Scientist: The design is a nanobody against a lipoyl-binding domain-containing protein.

The target sequence is: MSIKAPMAGKIITVLVQEGEKVELNQPVLVLEAMKMENDIVAQQDGTVKNILVKEGQMVKAGEELAEIA

The starting nanobody is: EVQLVESGGGVVQPGGSLRLSCAASGFSISMAFMYWYRQAAGIERELIASITKRGNTRYVDSVKGRFTISRDNSENTMYLQMNSLRAEDTGLYYCAARLVSGGGIIGGSSTYWGQGTLVTVSS

Here is the predicted structure of the unmutated complex.
């Protein structure tokens, strides 16, 4: 399952690592948009397959951020 | 009212140990993703350990094998056991809780922070 940016913004924090087991609703990333920090959460239990962004990176709406399997 | 209160910081010699506590009120930590951060002088606050609602833990490499995060839901308290302390572990240690509500990709999350507890490692 692909986690995509819901809006344009800046990746402030990456809260998980590749290979990490995650739970439904677990925060994966923090995205700053419009001066607000937004937790981007896992939509299912799974394992982080890839993290495709780094802290400080600007992203566009729809940009793939991570994969959960 | 949500509050997080850290305790257990102090002065310790290199190689020593400390146990930090993060007591929560106003919510049950069983519903939260819990985190420890530290901040050394002149450096941005860094995430060093996390524990999920189900008890899964993660550590950054610099503390792995030396620090242990745990939670006691019955005491509503999270802990950080710090062993084999080094001078570079000196800093202000914060706990944080992320409570996620709602079912969207952006959780309706709230992040709460403690005020920090100071750990000084010096000979």
């Amino acid at each position: 399952m692909s986690i995509k940016a819901p809006m344009a913004g800046k990746i402030i924090t990456v809260l998980v690592q590749e290979g990490e087991k995650v739970e439904l609703n677990q925060p994966v990333l923090v995205l700053e948009a419009m001066k607000m920090e937004n937790d981007i959460v896992a939509q299912q239990d799974g394992t982080v397959k890839n993290i495709l962004v780094k802290e400080g990176q600007m992203v566009k709406a729809g940009e793939e951020l991570a994969e959960i399997a | 009212e949500v509050q997080l209160v850290e305790s257990g910081g102090g002065v310790v010699q290199p190689g020593g140990s400390l146990r930090l506590s993060c007591a929560a009120s106003g919510f049950s930590i069983s519903m939260a993703f819990m985190y420890w951060y530290r901040q050394a002088a002149g450096i941005e606050r860094e995430l060093i350990a996390s524990i999920t609602k189900r008890g899964n833990t993660r550590y950054v490499d610099s503390v792995k094998g030396r620090f242990t995060i745990s939670r006691d839901n019955s005491e509503n308290t999270m802990y950080l056991q710090m062993n084999s302390l080094r001078a570079e572990d000196t800093g202000l240690y914060y706990c944080a809780a992320r409570l996620v509500s709602g079912g969207g990709i952006i959780g309706g999350s709230s992040t709460y922070w403690g005020q920090g507890t100071l750990v000084t490692v010096s000979s």

How does it sit on the target?

Colleague: It has no reliable placement, so there are no contacts to name. All the structures and binding outcomes here are computed predictions, not measurements. Residues are numbered sequentially along each chain, not by an antibody scheme.

Scientist: Each trial edits the best design so far, the parent sequence. Is binding impaired by Thr52→Lys in CDR2?

Colleague: Yes, it's predicted to be impaired. A small hydroxyl side chain becomes long and positively charged, but neither version settles on the target, so contacts can't explain the loss.

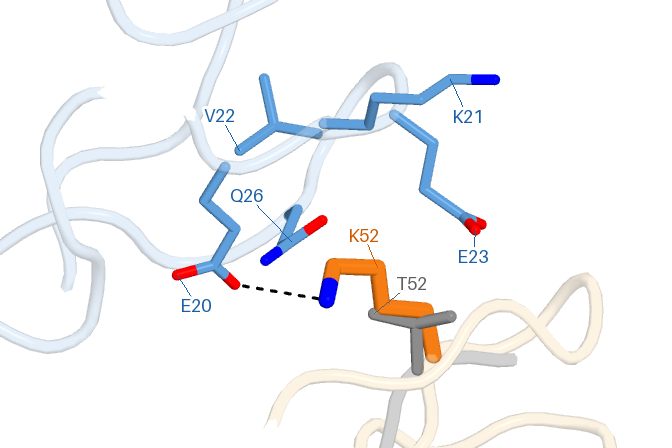
Thr52→Lys is shown near target Glu20, Lys21 and Glu23, with the old side chain gray, the new one orange and target residues blue. In every panel, a dashed line is a polar contact in that particular model; the text follows the consensus of the predictions, so the two can differ.

Scientist: Do Lys53→Arg and Arg58→Gly in CDR2, with Ile105→Val in CDR3, make the association less stable?

Colleague: No, predicted stability is about the same. The edits keep one positive charge, remove another and shorten a hydrophobic side chain. Placement remains uncertain, and the parent sequence stays.

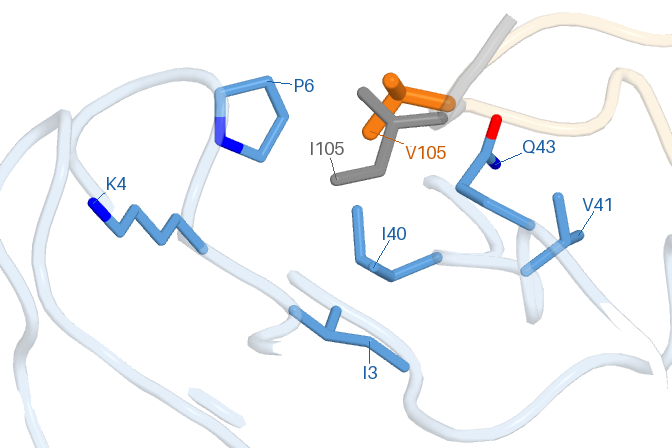
Ile105→Val is shown with target Pro6, Ile40, Val41 and Gln43.

Scientist: How would Thr52→Ser change the interaction with the target?

Colleague: It likely wouldn't change it. Serine keeps the hydroxyl and drops a methyl group, and is modelled resting against target Glu23 and hydrogen bonding to it. That brings no clear gain, so the edit isn't kept.

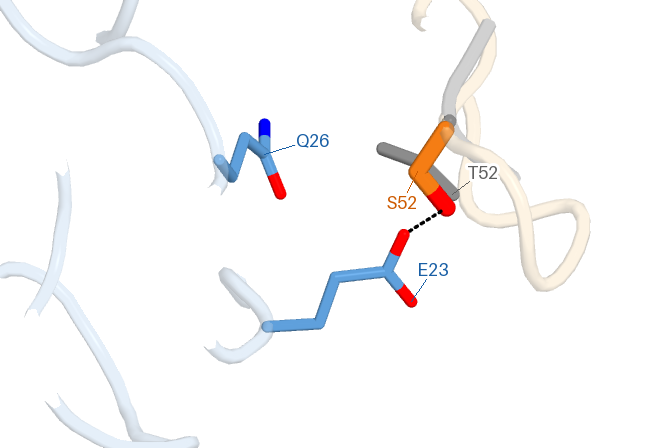
Thr52→Ser is shown with target Glu23 and Gln26.

Scientist: Is binding impaired by Lys53→Arg with Gly104→Pro and Ile105→Gly?

Colleague: No, it's predicted to be preserved. Proline stiffens one CDR3 position while glycine loosens the next, but there's still no dependable binding arrangement. The parent sequence is unchanged.

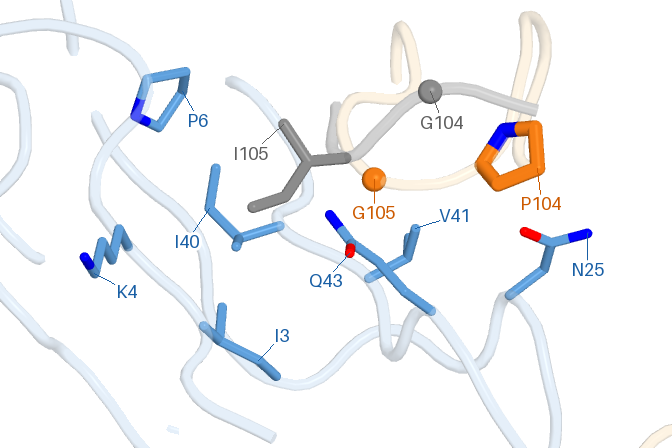
Gly104→Pro and Ile105→Gly are shown with target Pro6, Asn25, Val41 and Gln43.

Scientist: Does Tyr35→Ala in CDR1, with Gly103→Ile and Gly107→Ser in CDR3, make the association less stable?

Colleague: Yes, the modelled association becomes less stable. An aromatic ring disappears and two glycines gain side chains. With no trustworthy placement before or after, the cause is unclear.

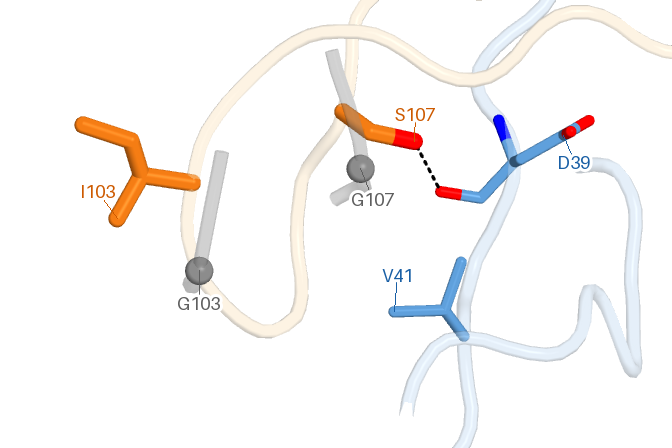
Gly103→Ile and Gly107→Ser are shown with target Asp39 and Val41.

Scientist: How would Ile106→Met, Gly108→Pro and Thr111→Ala, all in CDR3, change the interaction?

Colleague: They would strengthen it greatly, according to the predictions, and the nanobody now takes a defined position. Its Met106 nestles against target Pro6, Met7, Asn38 and Ile40, a largely hydrophobic patch suited to a flexible, nonpolar side chain. Its Pro108 only grazes target Glu37, Asn38 and Asp39, though it may stiffen the loop, and its Ala111 makes no lasting contact. This trial can't divide the credit. All three edits enter the parent sequence.

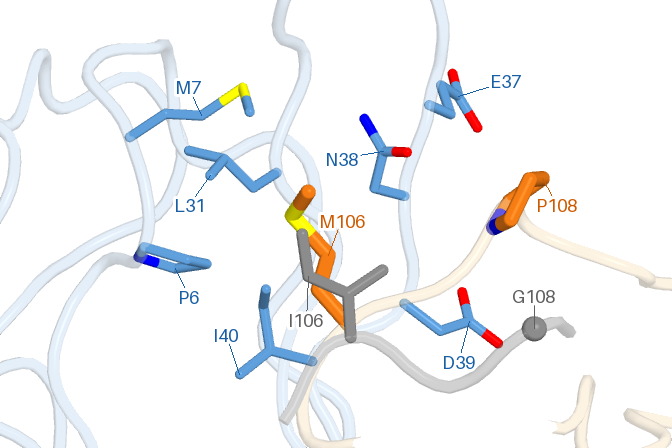
Ile106→Met and Gly108→Pro are shown with target Pro6, Met7 and Glu37 through Ile40.

Scientist: Is binding impaired by Thr52→Arg?

Colleague: Yes, predicted binding is severely impaired. In the parent sequence, Thr52 lies against target Glu23 and hydrogen bonds to it. With arginine, the nanobody loses its defined placement. A positive charge beside glutamate sounds attractive, but lysine also loses here while serine is tolerated, suggesting that the site suits a small hydroxyl side chain.

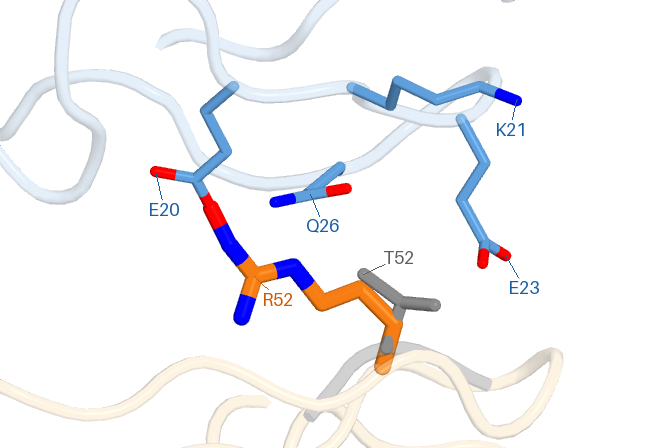
Thr52→Arg is shown with target Glu20, Lys21, Glu23 and Gln26.

Scientist: Do Ile105→Pro, Met106→Ile and Ser109→Gly make the association less stable?

Colleague: Yes, it's predicted to become less stable. Binder Pro105 keeps the backbone hydrogen bond to target Val41 but loses isoleucine's other contacts. Binder Ile106 reaches only Pro6 of the target patch. Binder Gly109 keeps the backbone pairing with target Glu37, but lacks the hydroxyl that bonds to target Glu37, Asn38 and Asp39. Any of these losses could contribute.

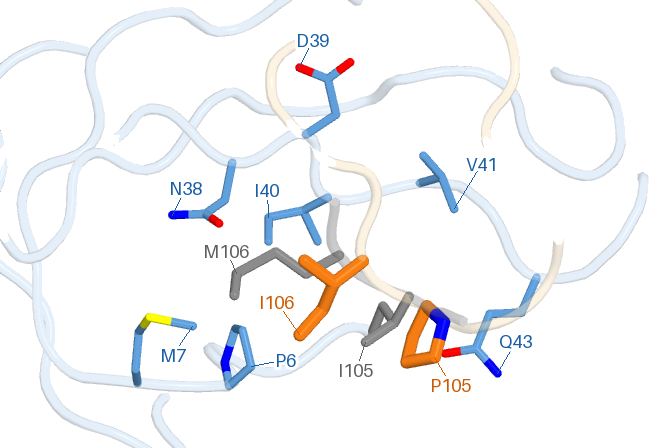
Met106→Ile and Ile105→Pro are shown with target Pro6, Met7, Ile40 and Val41.

Scientist: How would Gly107→Ala change the interaction?

Colleague: It would be expected to strengthen it. Both residues make the same backbone hydrogen bond with target Asp39, so the contacts don't explain the gain. Alanine is less flexible and may help hold CDR3 in shape along the target's strand. The edit joins the parent sequence.

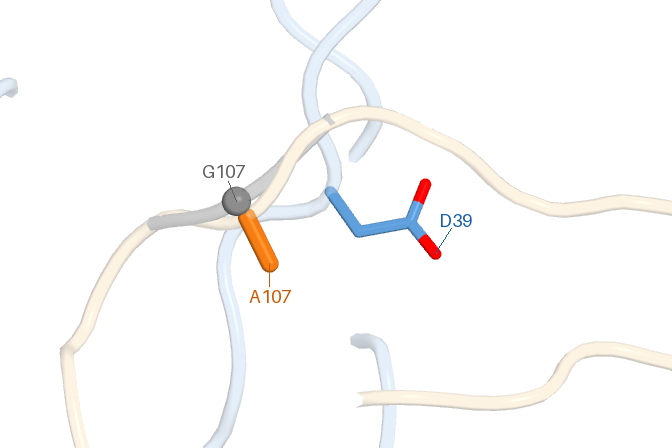
Gly107→Ala is shown with target Asp39.

Scientist: Is binding impaired by Met106→Ile, Ala107→Gly and Pro108→Gly?

Colleague: Yes, it's impaired in the predictions. Binder Ile106 gives up target Met7 and Ile40. Binder Ser109, though unedited, loses its hydrogen bonds to target Asn38 and Asp39. Adjacent glycines may slacken the loop, but their effect can't be separated from the loss of methionine.

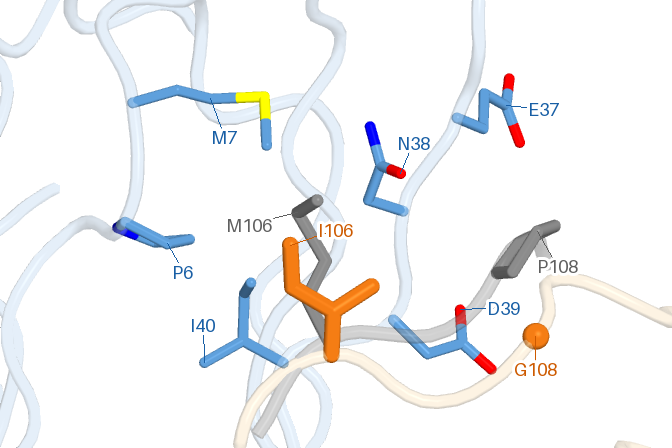
Met106→Ile and Pro108→Gly are shown with target Pro6, Met7 and Glu37 through Ile40.

Scientist: Does Met106→Ile alone make the association less stable?

Colleague: Yes, the computed association becomes less stable. Isoleucine still meets target Pro6, Asn38 and Ile40 but misses Met7. Binder Ile105 also loses contact with target Ile40, and binder Arg54 loses its salt bridge to target Glu23. This isolates methionine's value: its longer, unbranched chain probably fits the patch better.

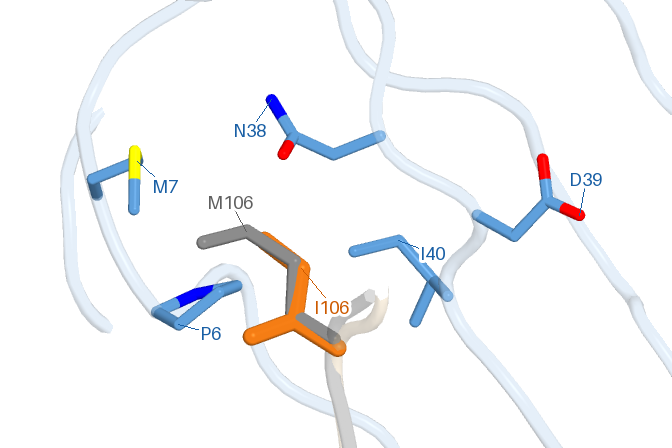
Met106→Ile is shown with target Pro6, Met7, Asn38 and Ile40.

Scientist: How would Ala107→Gly, Pro108→Gly and Ser109→Glu change the interaction?

Colleague: They would weaken it sharply in the model. The hydrogen bond network of binder Ser109 vanishes, and glutamate merely brushes target Glu37 and Asp39, whose negative charges may repel it. Binder Lys53 also loses its backbone hydrogen bond to target Glu23. The more flexible loop may add to the damage.

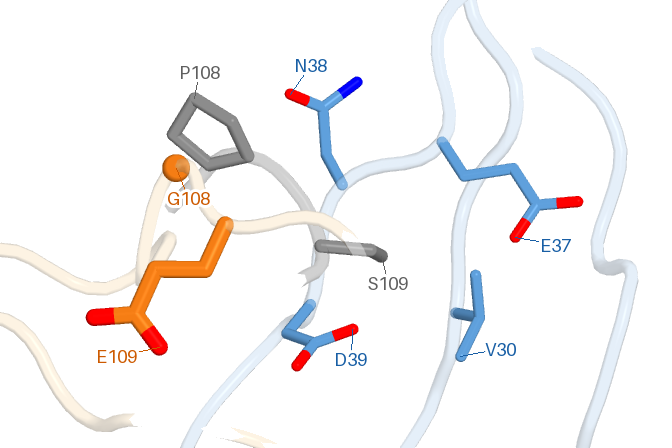
Ser109→Glu and Pro108→Gly are shown with target Val30, Glu37, Asn38 and Asp39.

Scientist: Is binding impaired by Tyr35→Met, Gly102→Leu and Gly103→Asp?

Colleague: Yes, it's predicted to be badly impaired, with no reliable placement left. Binder Tyr35, Gly102 and Gly103 only skim target Pro27, Asn25 and Gln43, respectively, so their contacts hardly explain it. Perhaps the glycines allow a turn that CDR3 needs, or aspartate is unwelcome on this acidic target.

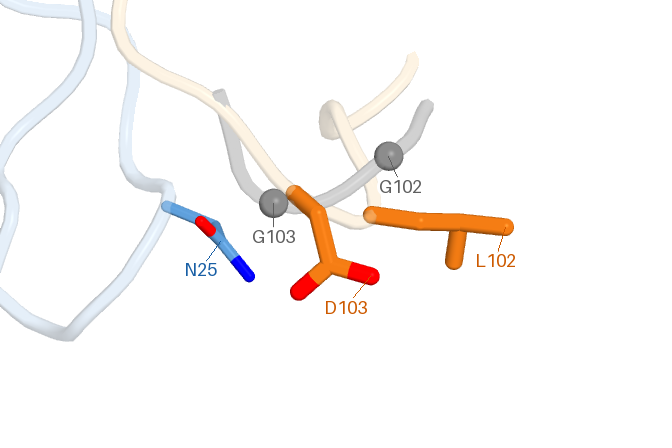
Gly102→Leu and Gly103→Asp are shown with target Asn25.

Scientist: Do Ile105→Tyr, Ala107→Gly and Ser109→Glu make the association less stable?

Colleague: Yes, far less stable in the predictions. Binder Ile105 pairs with the backbone of target Val41, whereas tyrosine sits loosely by target Glu37 through Asp39. Binder position 107 switches its backbone partner from target Asp39 to Glu37, and binder Glu109 makes none of serine's hydrogen bonds. The loop appears to slip along the strand, though no single edit can be blamed.

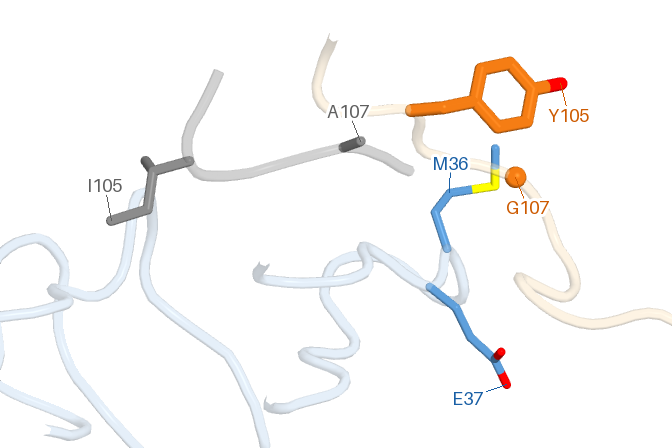
Ile105→Tyr and Ala107→Gly are shown with target Met36 and Glu37, with the old binder laid onto the new pose.

Scientist: How would Ile105→Pro alone change the interaction?

Colleague: It likely wouldn't change it. In the model, proline loses contact with target Ile40 but still touches target Gln43 and keeps the backbone bond to target Val41. That bond may matter more here than side-chain reach. The parent sequence retains isoleucine.

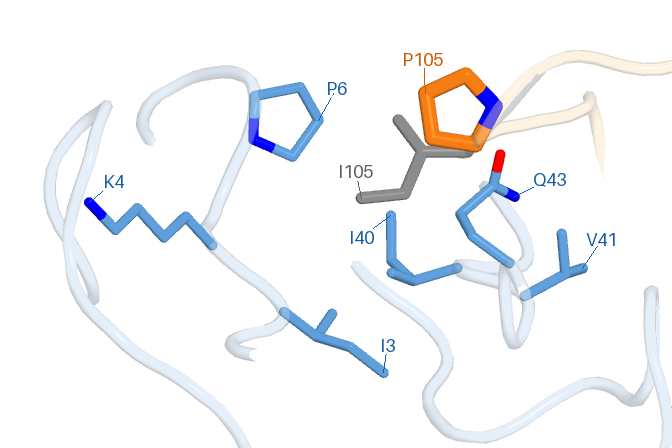
Ile105→Pro is shown with target Ile40, Val41 and Gln43.

Scientist: Is binding impaired by Gly104→Val, Met106→Val and Ala107→Gly?

Colleague: Yes, predicted binding is greatly impaired. The backbone bonds from binder positions 104 and 107 to target Gln43 and Asp39 survive. However, binder Val106 misses target Met7 and Ile40, and binder Ile105 loses that Ile40 contact too. Short, branched valine probably shares isoleucine's drawback at 106, and the other edits may disturb the loop's shape.

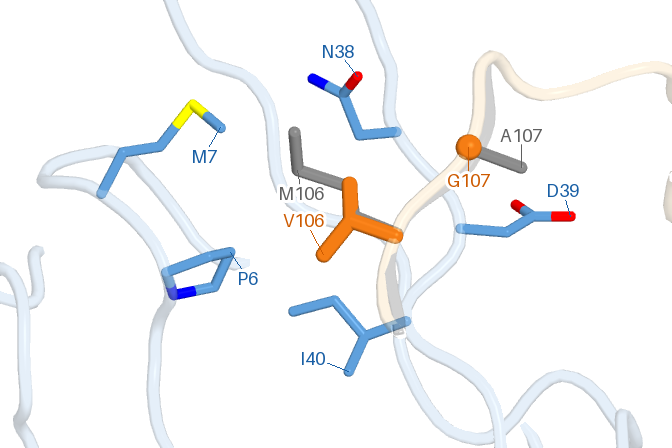
Met106→Val and Ala107→Gly are shown with target Pro6, Met7, Asp39 and Ile40.

Scientist: Do Thr52→Ser, Arg58→Gly and Ile105→Pro make the association less stable?

Colleague: No, it's predicted to become more stable, and all three enter the parent sequence. Binder Ser52 keeps the hydrogen bond to target Glu23, and binder Pro105 keeps the one to target Val41. Removing binder Arg58 sacrifices a salt bridge to target Glu20 and contacts with target Leu15 and Gln17. Target Glu23 also loses its backbone bond from binder Lys53 and its salt bridge with binder Arg54.

In exchange, binder Tyr35 settles against target Leu15, and binder Ser50 hydrogen bonds to target Glu20. Losing the bulky arginine may let this face sit closer, but that edit is never tried alone, and the other two are individually neutral in earlier trials.

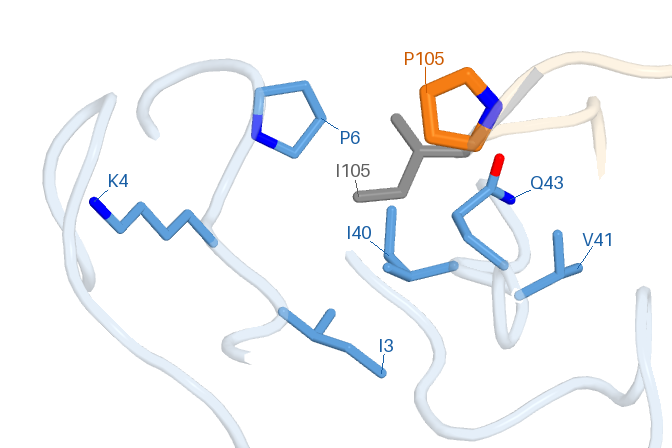
Ile105→Pro is shown with target Pro6, Ile40, Val41 and Gln43.

Scientist: How would Phe33→Arg in CDR1 change the interaction?

Colleague: It would be expected to weaken it greatly. Binder Phe33 lies across target Glu23, Asn25, Gln26 and Pro27, and with arginine the nanobody has no clear placement. The flat ring probably provides a fit that a flexible, charged chain can't, even near a glutamate. The edit is dropped.

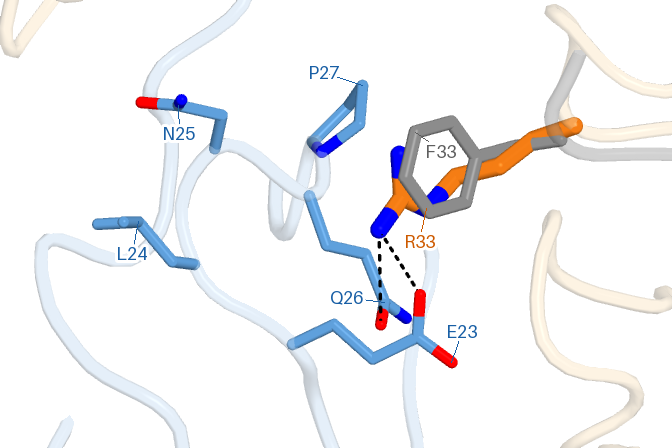
Phe33→Arg is shown with target Glu23 through Pro27.

Scientist: Which design is best overall?

Colleague: The one carrying Thr52→Ser, Arg58→Gly, Ile105→Pro, Ile106→Met, Gly107→Ala, Gly108→Pro and Thr111→Ala. It's predicted to bind far better than the start, with moderate confidence in its interface.

Its sequence is: EVQLVESGGGVVQPGGSLRLSCAASGFSISMAFMYWYRQAAGIERELIASISKRGNTGYVDSVKGRFTISRDNSENTMYLQMNSLRAEDTGLYYCAARLVSGGGPMAPSSAYWGQGTLVTVSS

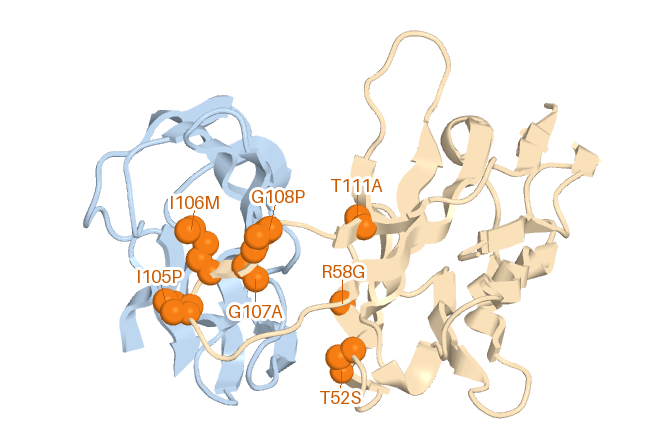
The whole final complex is shown with the target pale blue, the binder pale orange and side chains that differ from the start as orange spheres.

Scientist: What does this target want from a binder?

Colleague: The predictions favor a CDR3 running along the target's strand, with binder positions 105, 107 and 109 pairing backbone to backbone with target Val41, Asp39 and Glu37. In that loop, 105 accepts isoleucine or proline, 107 prefers alanine to glycine, and proline at 108 may add useful stiffness. Binder position 106 favors long, unbranched methionine against target Pro6, Met7 and Ile40, while binder Ser109 supplies a small hydrogen-bonding side chain.

Elsewhere, they favor binder Phe33's ring against target Pro27 and its neighbors, and serine or threonine at binder position 52 facing target Glu23. Supporting contacts come from binder Tyr35 and Leu47 on target Leu15, binder Ser50 on target Glu20, and salt bridges from binder Arg54 and Arg98 to target Asp45 and Asp39.

On the binder, the predictions disfavor long positive side chains at 33 or 52, despite the target's acidity, and short, branched ones at 106. Glutamate at 109 and replacing the glycines at 102 and 103 also look risky, though that evidence comes only from combined edits.